Mutating a nanobody against a Blautia DUF4367 domain-containing protein

Target sequence: MSFDYQKNGDVVSFEQQKFNSKLIPSGDIIATVNGTNLYYVHYINKVVSDDYELTEQDKKDQASGKLVFSYDDSASQIDVSQVQSVNWNKDDIQYDLLQIDGKLSAGELADMAKEVINNRR

Starting nanobody (VHH): QVQLVESGGGLVRPGGSLRLSCAASGSIFSKLVFGWYRQAPGKQRELVARISTKGNTYYADSVKGRFTISRDNAKNAVYLQMNSLKPEDTAVYYCNAYLEGSPGWQYWGQGTQVTVSS

Computed backbone of the complex, before any changes:
Amino acid sequence: MSFDYQKNGDVVSFEQQKFNSKLIPSGDIIATVNGTNLYYVHYINKVVSDDYELTEQDKKDQASGKLVFSYDDSASQIDVSQVQSVNWNKDDIQYDLLQIDGKLSAGELADMAKEVINNRR
Amino acid sequence: QVQLVESGGGLVRPGGSLRLSCAASGSIFSKLVFGWYRQAPGKQRELVARISTKGNTYYADSVKGRFTISRDNAKNAVYLQMNSLKPEDTAVYYCNAYLEGSPGWQYWGQGTQVTVSS
């Protein structure tokens, strides 16, 4: 299930899905709300065709977590976007607040996550 | 649902070899990016090797030329061949995976101990 929020002219996507206990949020813990840790990730996503060959820099950036690839065999050119998200799990549900090519800070996304956690009771 | 189970760790003398295996359950194996991480006591977990959904590989400088990551989509398995082992390779080795394009949530195995000692 997903919803979009507006904040200062930016769109922030909220997503939730059933938690898999083997699936762990990645990234840095940037806050804790009522015992729930908020995890922050920031990376570049490249959408590429199936025959795209990673450069040596691509391999390093993927290894460091700066870069991920998505494969779309209909892609005729590389689409690049910046992704930020704040992620958490609670009561067997995975939550994501993510922004694509947006201007909100990690702290601003965390504040939105705190509002979501406090208002869903 | 994906579960990762490592095997193949053990005690080996310097200069020896080990092959680690990571068995992955689930129908999305071919869509996962896999990595091997290691963590020695008192140290941070570090990436050792990664293999993309298309088979592109990356190696940390400390293992380059000695370790080889590979994947077998027919067997739902990922391997780490470790040659010319050194005492500094002693660590718990973890298999790791994430769905391509979605690194914010990752799967981890329980780990397998590798000890390189005379």

The site on this DUF4367 protein included strands and adjoining loops, plus a helix carrying K59, K60, Q62 and A63. The nanobody's CDR2 faced the helix, while CDR3 ran along target residues K22 to S26, with its W105 lying against the strands and hydrogen bonding to target D96. Numbering is sequential along each chain, not by an antibody scheme.

All structures and binding effects here were predicted by computer, and none was measured at the bench. Each mutant was built on and compared with the best design so far, called the template. Mutated residues are always the nanobody's, and the partners they touch are the target's.

The first mutant combined N56->K in CDR2 with G101->N in CDR3. N56 had rested against L54, and G101 had grazed Y43, N45 and V68 to S70. The calculation strongly disfavored the pair and gave no reliable binding arrangement, so neither mutation could be singled out.

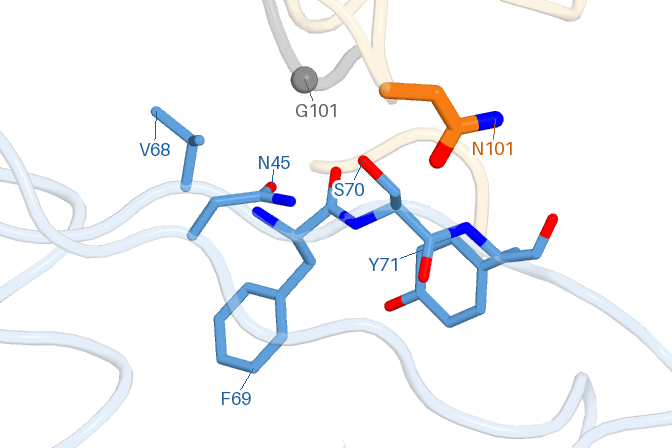
G101->N overlaid on the template's pose near N45, V68, F69, S70 and Y71, with the old side chain gray, the new one orange and target residues blue. Dashes in these pictures mark polar contacts in a single prediction; the text counts only contacts that most of the models share.

Next came N56->M, E100->Y and G104->N. N56 had touched L54, E100 had brushed F69 to Y71, and the G104 backbone had hydrogen bonded to S26. This was expected to be a much weaker binder. Its placement was too uncertain to show what the larger side chains did.

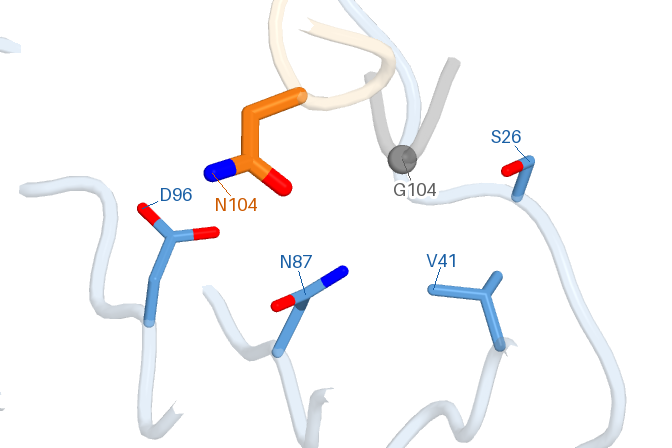
G104->N overlaid on the template's pose near S26, V41, N87 and D96.

Another mutant carried S52->A, Y58->E and E100->Y. S52 had been at the edge of Q62 and E100 near F69 to Y71, while the Y58 ring had covered K59, K60 and A63. It was heavily disfavored by the calculation, with no dependable complex. Glutamate might seem to suit those lysines, but it could have been a poor substitute for a ring lying along the helix.

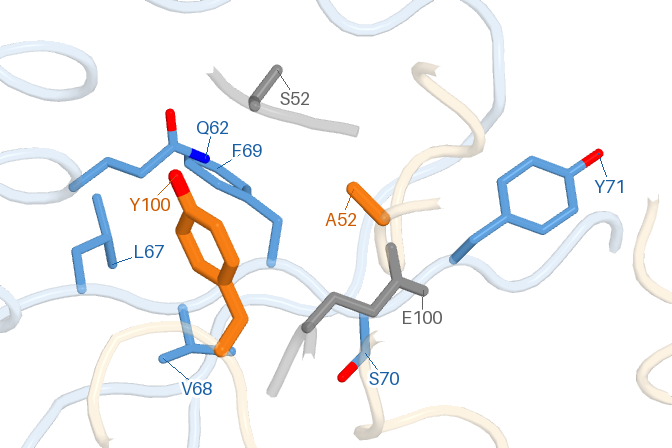
E100->Y and S52->A with target Q62 and L67 through Y71.

R50->F, Y98->K and G104->R were then tried together. R50 had leaned on Q62 and hydrogen bonded to the Q62 and A63 backbone, Y98 had touched V68, and G104 had held S26 through its backbone. The result was expected to be a much stronger binder, and all three mutations entered the template.

R104 kept a backbone pairing with S26, formed salt bridges with E15 and D96, hydrogen bonded to Y43, and lay against Y43, S85 and N87. A long, positive side chain plausibly suited an acidic patch that glycine could not reach. F50 gave up the hydrogen bonds but covered Q62 and A63, and K98 only skimmed S26. Arginine offered the clearest explanation, although its contribution was not isolated.

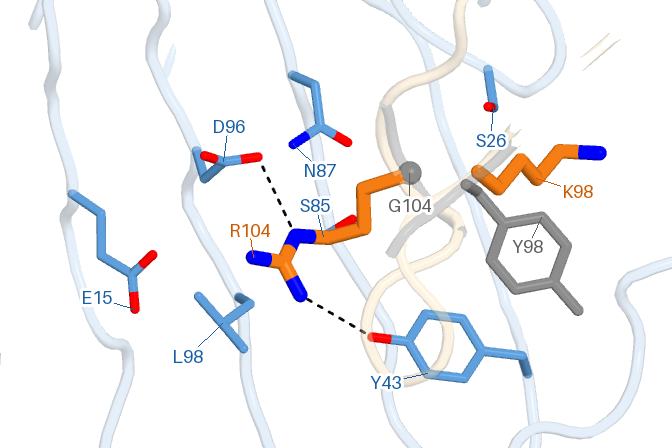
G104->R and Y98->K with target E15, S26, Y43, S85, N87, D96 and L98.

On this template, S52->V was paired with P103->S. S52 had grazed Q62, whereas P103 had sat against Y43 and V68 with its backbone hydrogen bonded to S26. The calculation came out firmly against the mutant and could not place it reliably. Serine may have offered too little surface toward Y43.

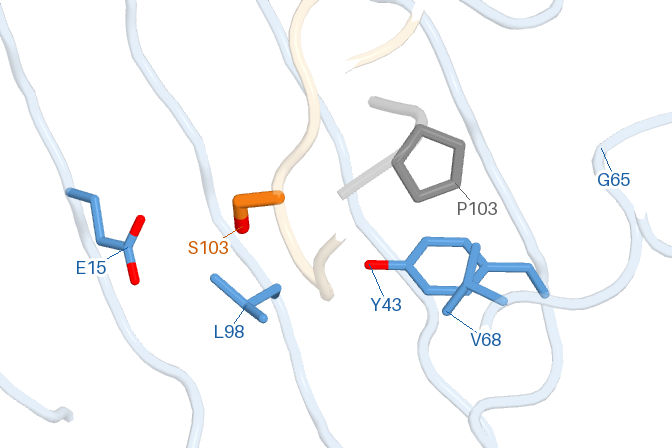
P103->S overlaid on the template's pose near E15, Y43, G65, V68 and L98.

The following mutant had F50->D, E100->Y and S102->H. F50 had covered Q62 and A63, E100 now rested on Y71, and S102 had brushed Y43. A far weaker binder was expected, and no trustworthy pose emerged. Aspartate may have been ill suited to a stretch of helix whose backbone had accepted hydrogen bonds from arginine.

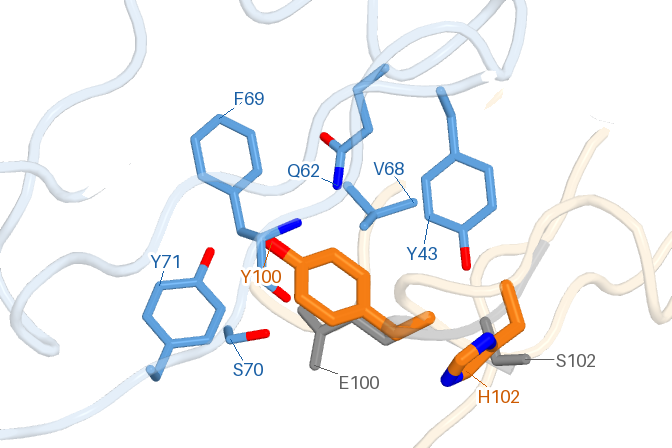
E100->Y and S102->H overlaid on the template's pose near Y43, Q62 and V68 through Y71.

F50->I, K54->S and P103->S changed the residues facing Q62 and A63, D50 and Y71, and Y43 and V68, respectively. K54 had formed a salt bridge with D50. This combination was strongly disfavored by the calculation, its position unresolved. Serine could not have kept that salt bridge, though the other mutations may have mattered as much.

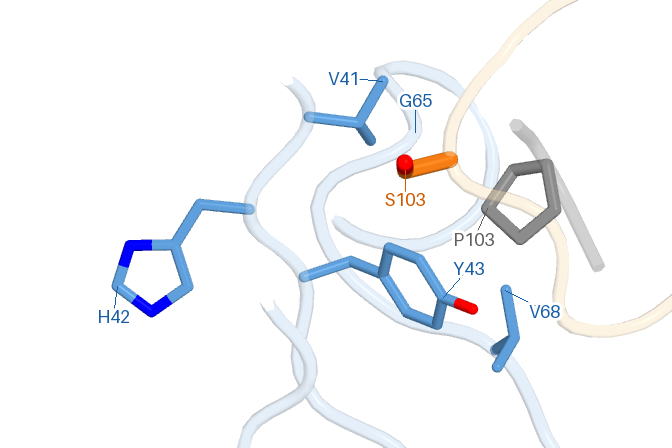
P103->S overlaid on the template's pose near V41, H42, Y43, G65 and V68.

F50->D appeared again with P103->T, replacing the rings that had touched Q62 and A63 on one side and Y43 and V68 on the other. The mutant was expected to bind much more weakly. No credible interface remained, perhaps because two contact patches had been given smaller polar residues at once.

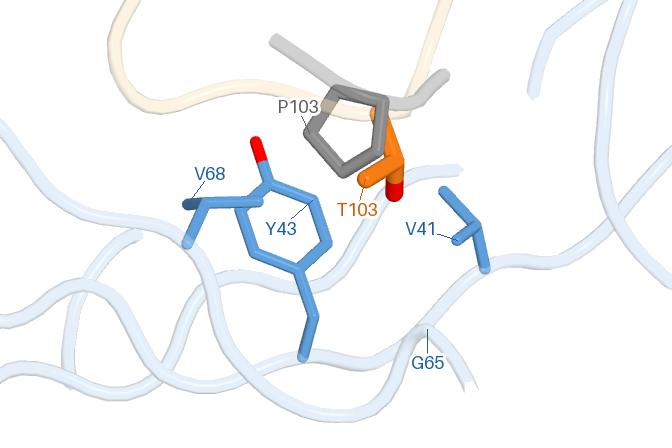
P103->T with target V41, Y43, G65 and V68.

Then came S52->P, Y58->F and Y107->S. S52 had been near Q62, Y58 against K59, K60 and A63, and Y107 against L23. The calculation disfavored this by a wide margin. F58 kept the helix contacts and P52 still grazed Q62, but S107 hardly reached L23. Nanobody L99 moved against L23 and R104 gained contacts, while E100 left Y71 and Q106 stopped leaning on I24. Losing the ring at 107 was a plausible cost, as was a proline constraining CDR2.

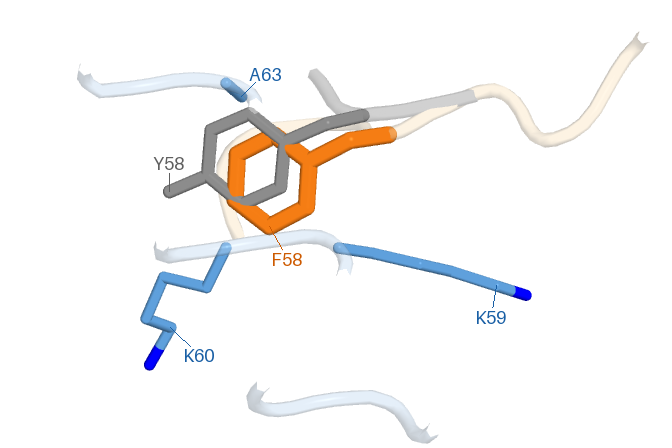
Y58->F with target K59, K60 and A63.

S52->L and E100->A altered a slight contact with Q62 and a firmer one with Y71. The expectation was a much weaker binder, with no settled pose. Alanine may have been too short to reach Y71, but the two effects could not be separated.

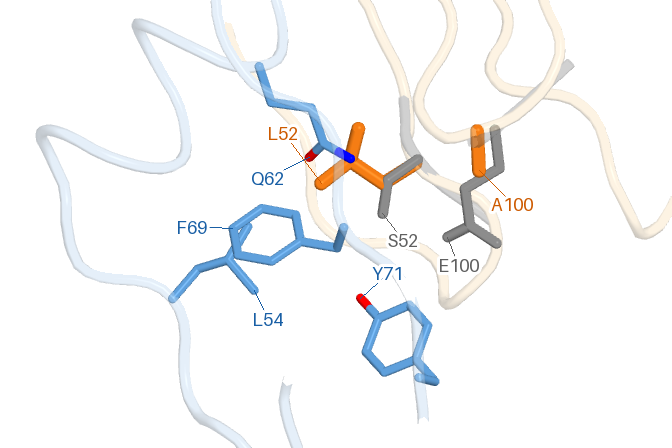
E100->A and S52->L overlaid on the template's pose near L54, Q62, F69 and Y71.

F50->T and Y58->E both concerned the helix, where F50 had touched Q62 and A63 and Y58 had touched K59, K60 and A63. The calculation strongly disfavored them and yielded no convincing complex. Removing both rings probably left too little surface to cover the helix.

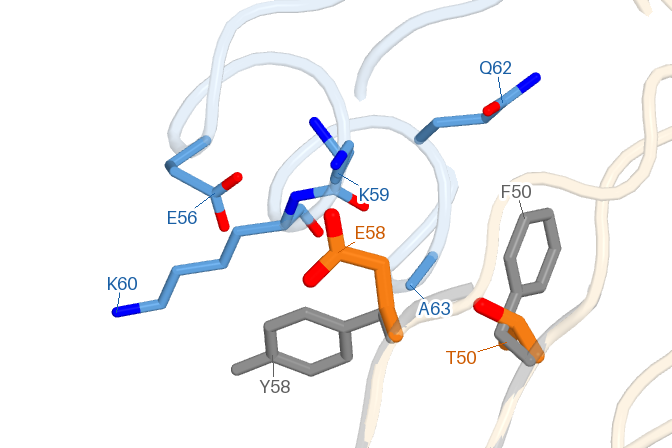
Y58->E and F50->T overlaid on the template's pose near E56, K59, K60, Q62 and A63.

K54->R and R104->I changed the residues salt bridged to D50 and to E15 and D96, respectively. This mutant was expected to be far weaker as a binder, and its pose was uncertain. Position 54 stayed positive, so the likelier cause was isoleucine, which could not pair with the acidic side chains.

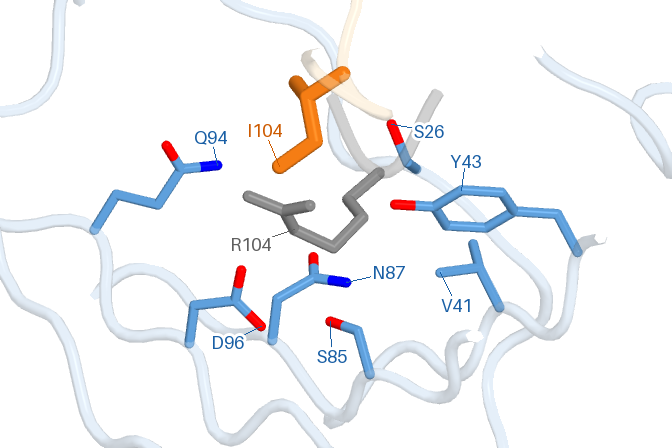
R104->I with target S26, V41, Y43, S85, N87, Q94 and D96.

The next set was F50->L, R104->L and Q106->Y. F50 had lain on Q62 and A63, R104 had bridged E15 and D96, and Q106 had touched I24 and S26 while pairing backbones with I24. It was heavily disfavored by the calculation and could not be positioned with confidence. This again fitted a preference for positive charge at 104, without proving it.

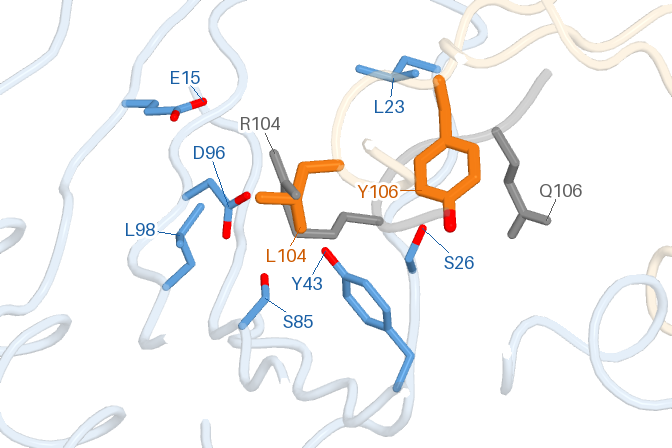
R104->L and Q106->Y with target E15, L23, S26, Y43, S85, D96 and L98.

Y58->F was also combined with P103->A. Y58 had covered K59, K60 and A63, and P103 had contacted Y43, V68 and S26. A much weaker binder was expected, with no reliable arrangement. Since F58 had kept its helix contacts earlier, suspicion fell more on the small alanine.

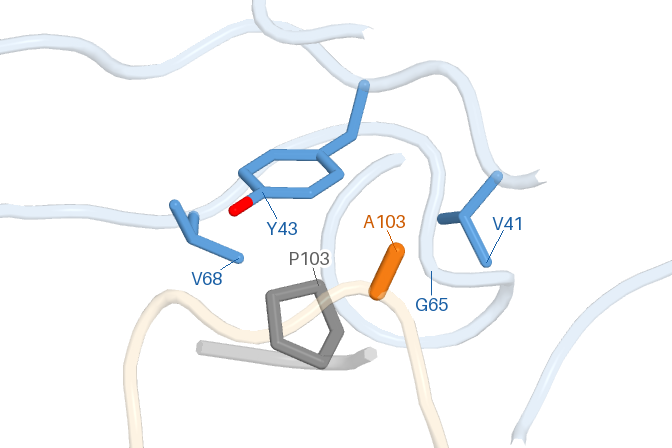
P103->A overlaid on the template's pose near V41, Y43, G65 and V68.

K98->R and P103->H both lay in CDR3. K98 had only skimmed S26, while P103 had hydrogen bonded to it through the backbone and rested on Y43 and V68. The calculation favored this mutant, and both mutations joined the template.

R98 reached the helix and hydrogen bonded to the Q62 backbone. H103 kept the backbone bond to S26 and lay against S26, Y43 and G65. These gains apparently outweighed the loss of the V68 contact, the hydrogen bond from R104 to Y43, and the side contact of Q106 with I24. Proline was therefore not essential, and a side chain with enough ring surface may have been what mattered, though R98 could equally have supplied the gain.

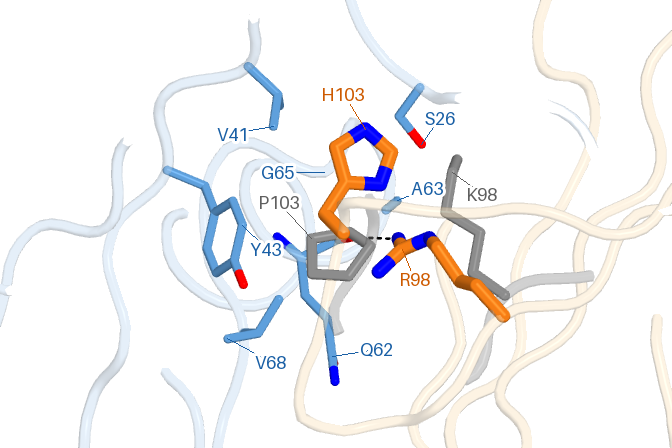
P103->H and K98->R with target S26, V41, Y43, Q62, A63, G65 and V68.

From there, S52->I and H103->G replaced a residue grazing Q62 and the ring touching S26, Y43 and G65. The mutant was expected to be a much weaker binder. I52 met L54 as N56 lost it, G103 made only a backbone hydrogen bond to Y43, and R98 let go of Q62. G101 paired backbones with F69 and R104 leaned on D96, but the loop's rearrangement seemingly did not make up for the missing ring.

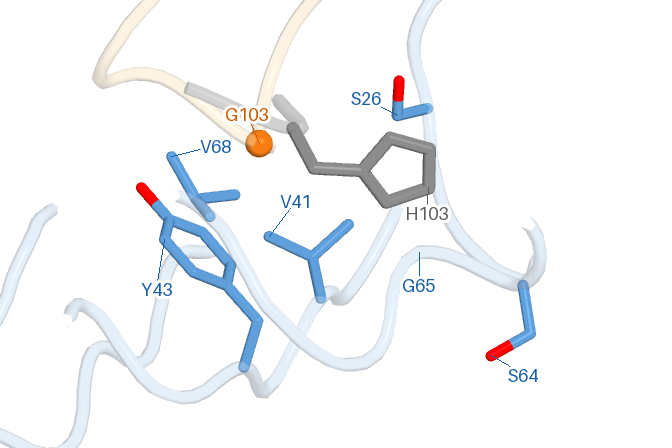
H103->G with target S26, V41, Y43, S64, G65 and V68.

V33->I in CDR1 was tried with N56->D. V33 had brushed Q62, and N56 had rested on L54. The calculation disfavored the pair, though less severely. I33 had no lasting contact, while D56 kept L54 and also touched K59 without forming a salt bridge. These contacts did not explain the decline.

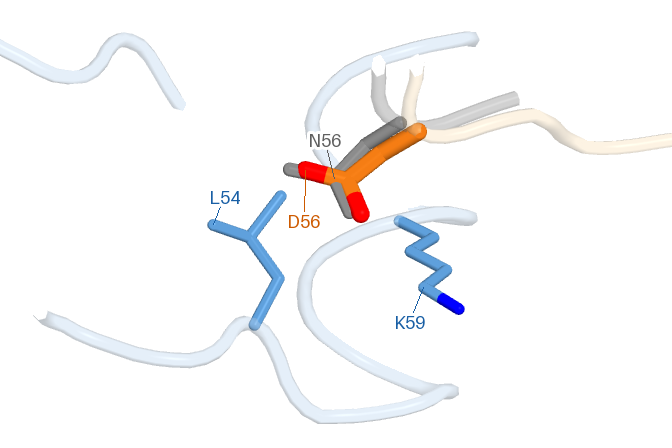
N56->D with target L54 and K59.

S52->V, K54->D and G101->Q changed residues that had grazed Q62, engaged D50 and Y71, and skimmed Y43, V68 and F69, respectively. A far weaker binder was expected. V52 and Q101 remained marginal, D54 lost steady contact, and N56 left L54, although R104 gained L98. Repulsion between the new aspartate and target D50 was the likeliest reason.

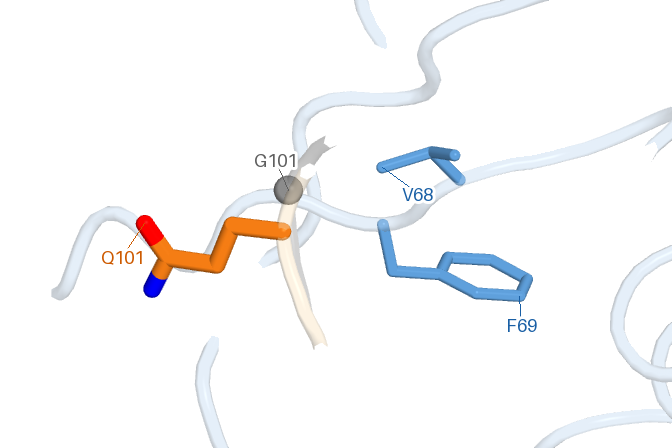
G101->Q with target V68 and F69.

The best design overall differed from the start by R50->F, Y98->R, P103->H and G104->R. It had a confidently modelled interface and was expected to be a much stronger binder than the starting nanobody.

Final sequence: QVQLVESGGGLVRPGGSLRLSCAASGSIFSKLVFGWYRQAPGKQRELVAFISTKGNTYYADSVKGRFTISRDNAKNAVYLQMNSLKPEDTAVYYCNARLEGSHRWQYWGQGTQVTVSS

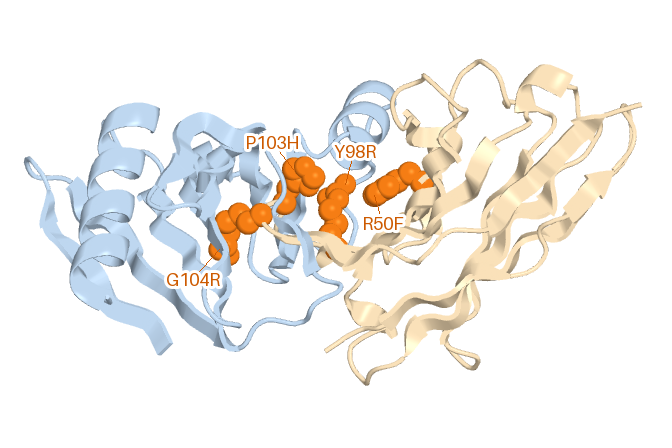
The final complex, with the target pale blue, the nanobody pale orange and side chains that differ from the start as orange spheres.

The predictions favored a CDR3 with a ring at 103 against target Y43, arginine at 104 reaching E15 and D96, and backbone hydrogen bonds from 103, 104 and 106 to S26 and I24. Nanobody W105 sat among L23 to P25, N87, N89, Q94 and D96, and looked central although it was never mutated. Y107 covered L23, and E100 touched Y71. Toward the helix, the favored design had aromatics at 50 and 58 over A63 and its neighbors, arginine at 98 bonding to the Q62 backbone, and lysine at 54 paired with nearby D50.

The predictions argued against small residues at 103, aliphatic ones at 104, and acidic ones at 50, 54 or 58, and no mutant altering S52, N56, E100 or G101 was favored. Because every mutant carried several mutations, these remained inferred preferences, with none tested alone.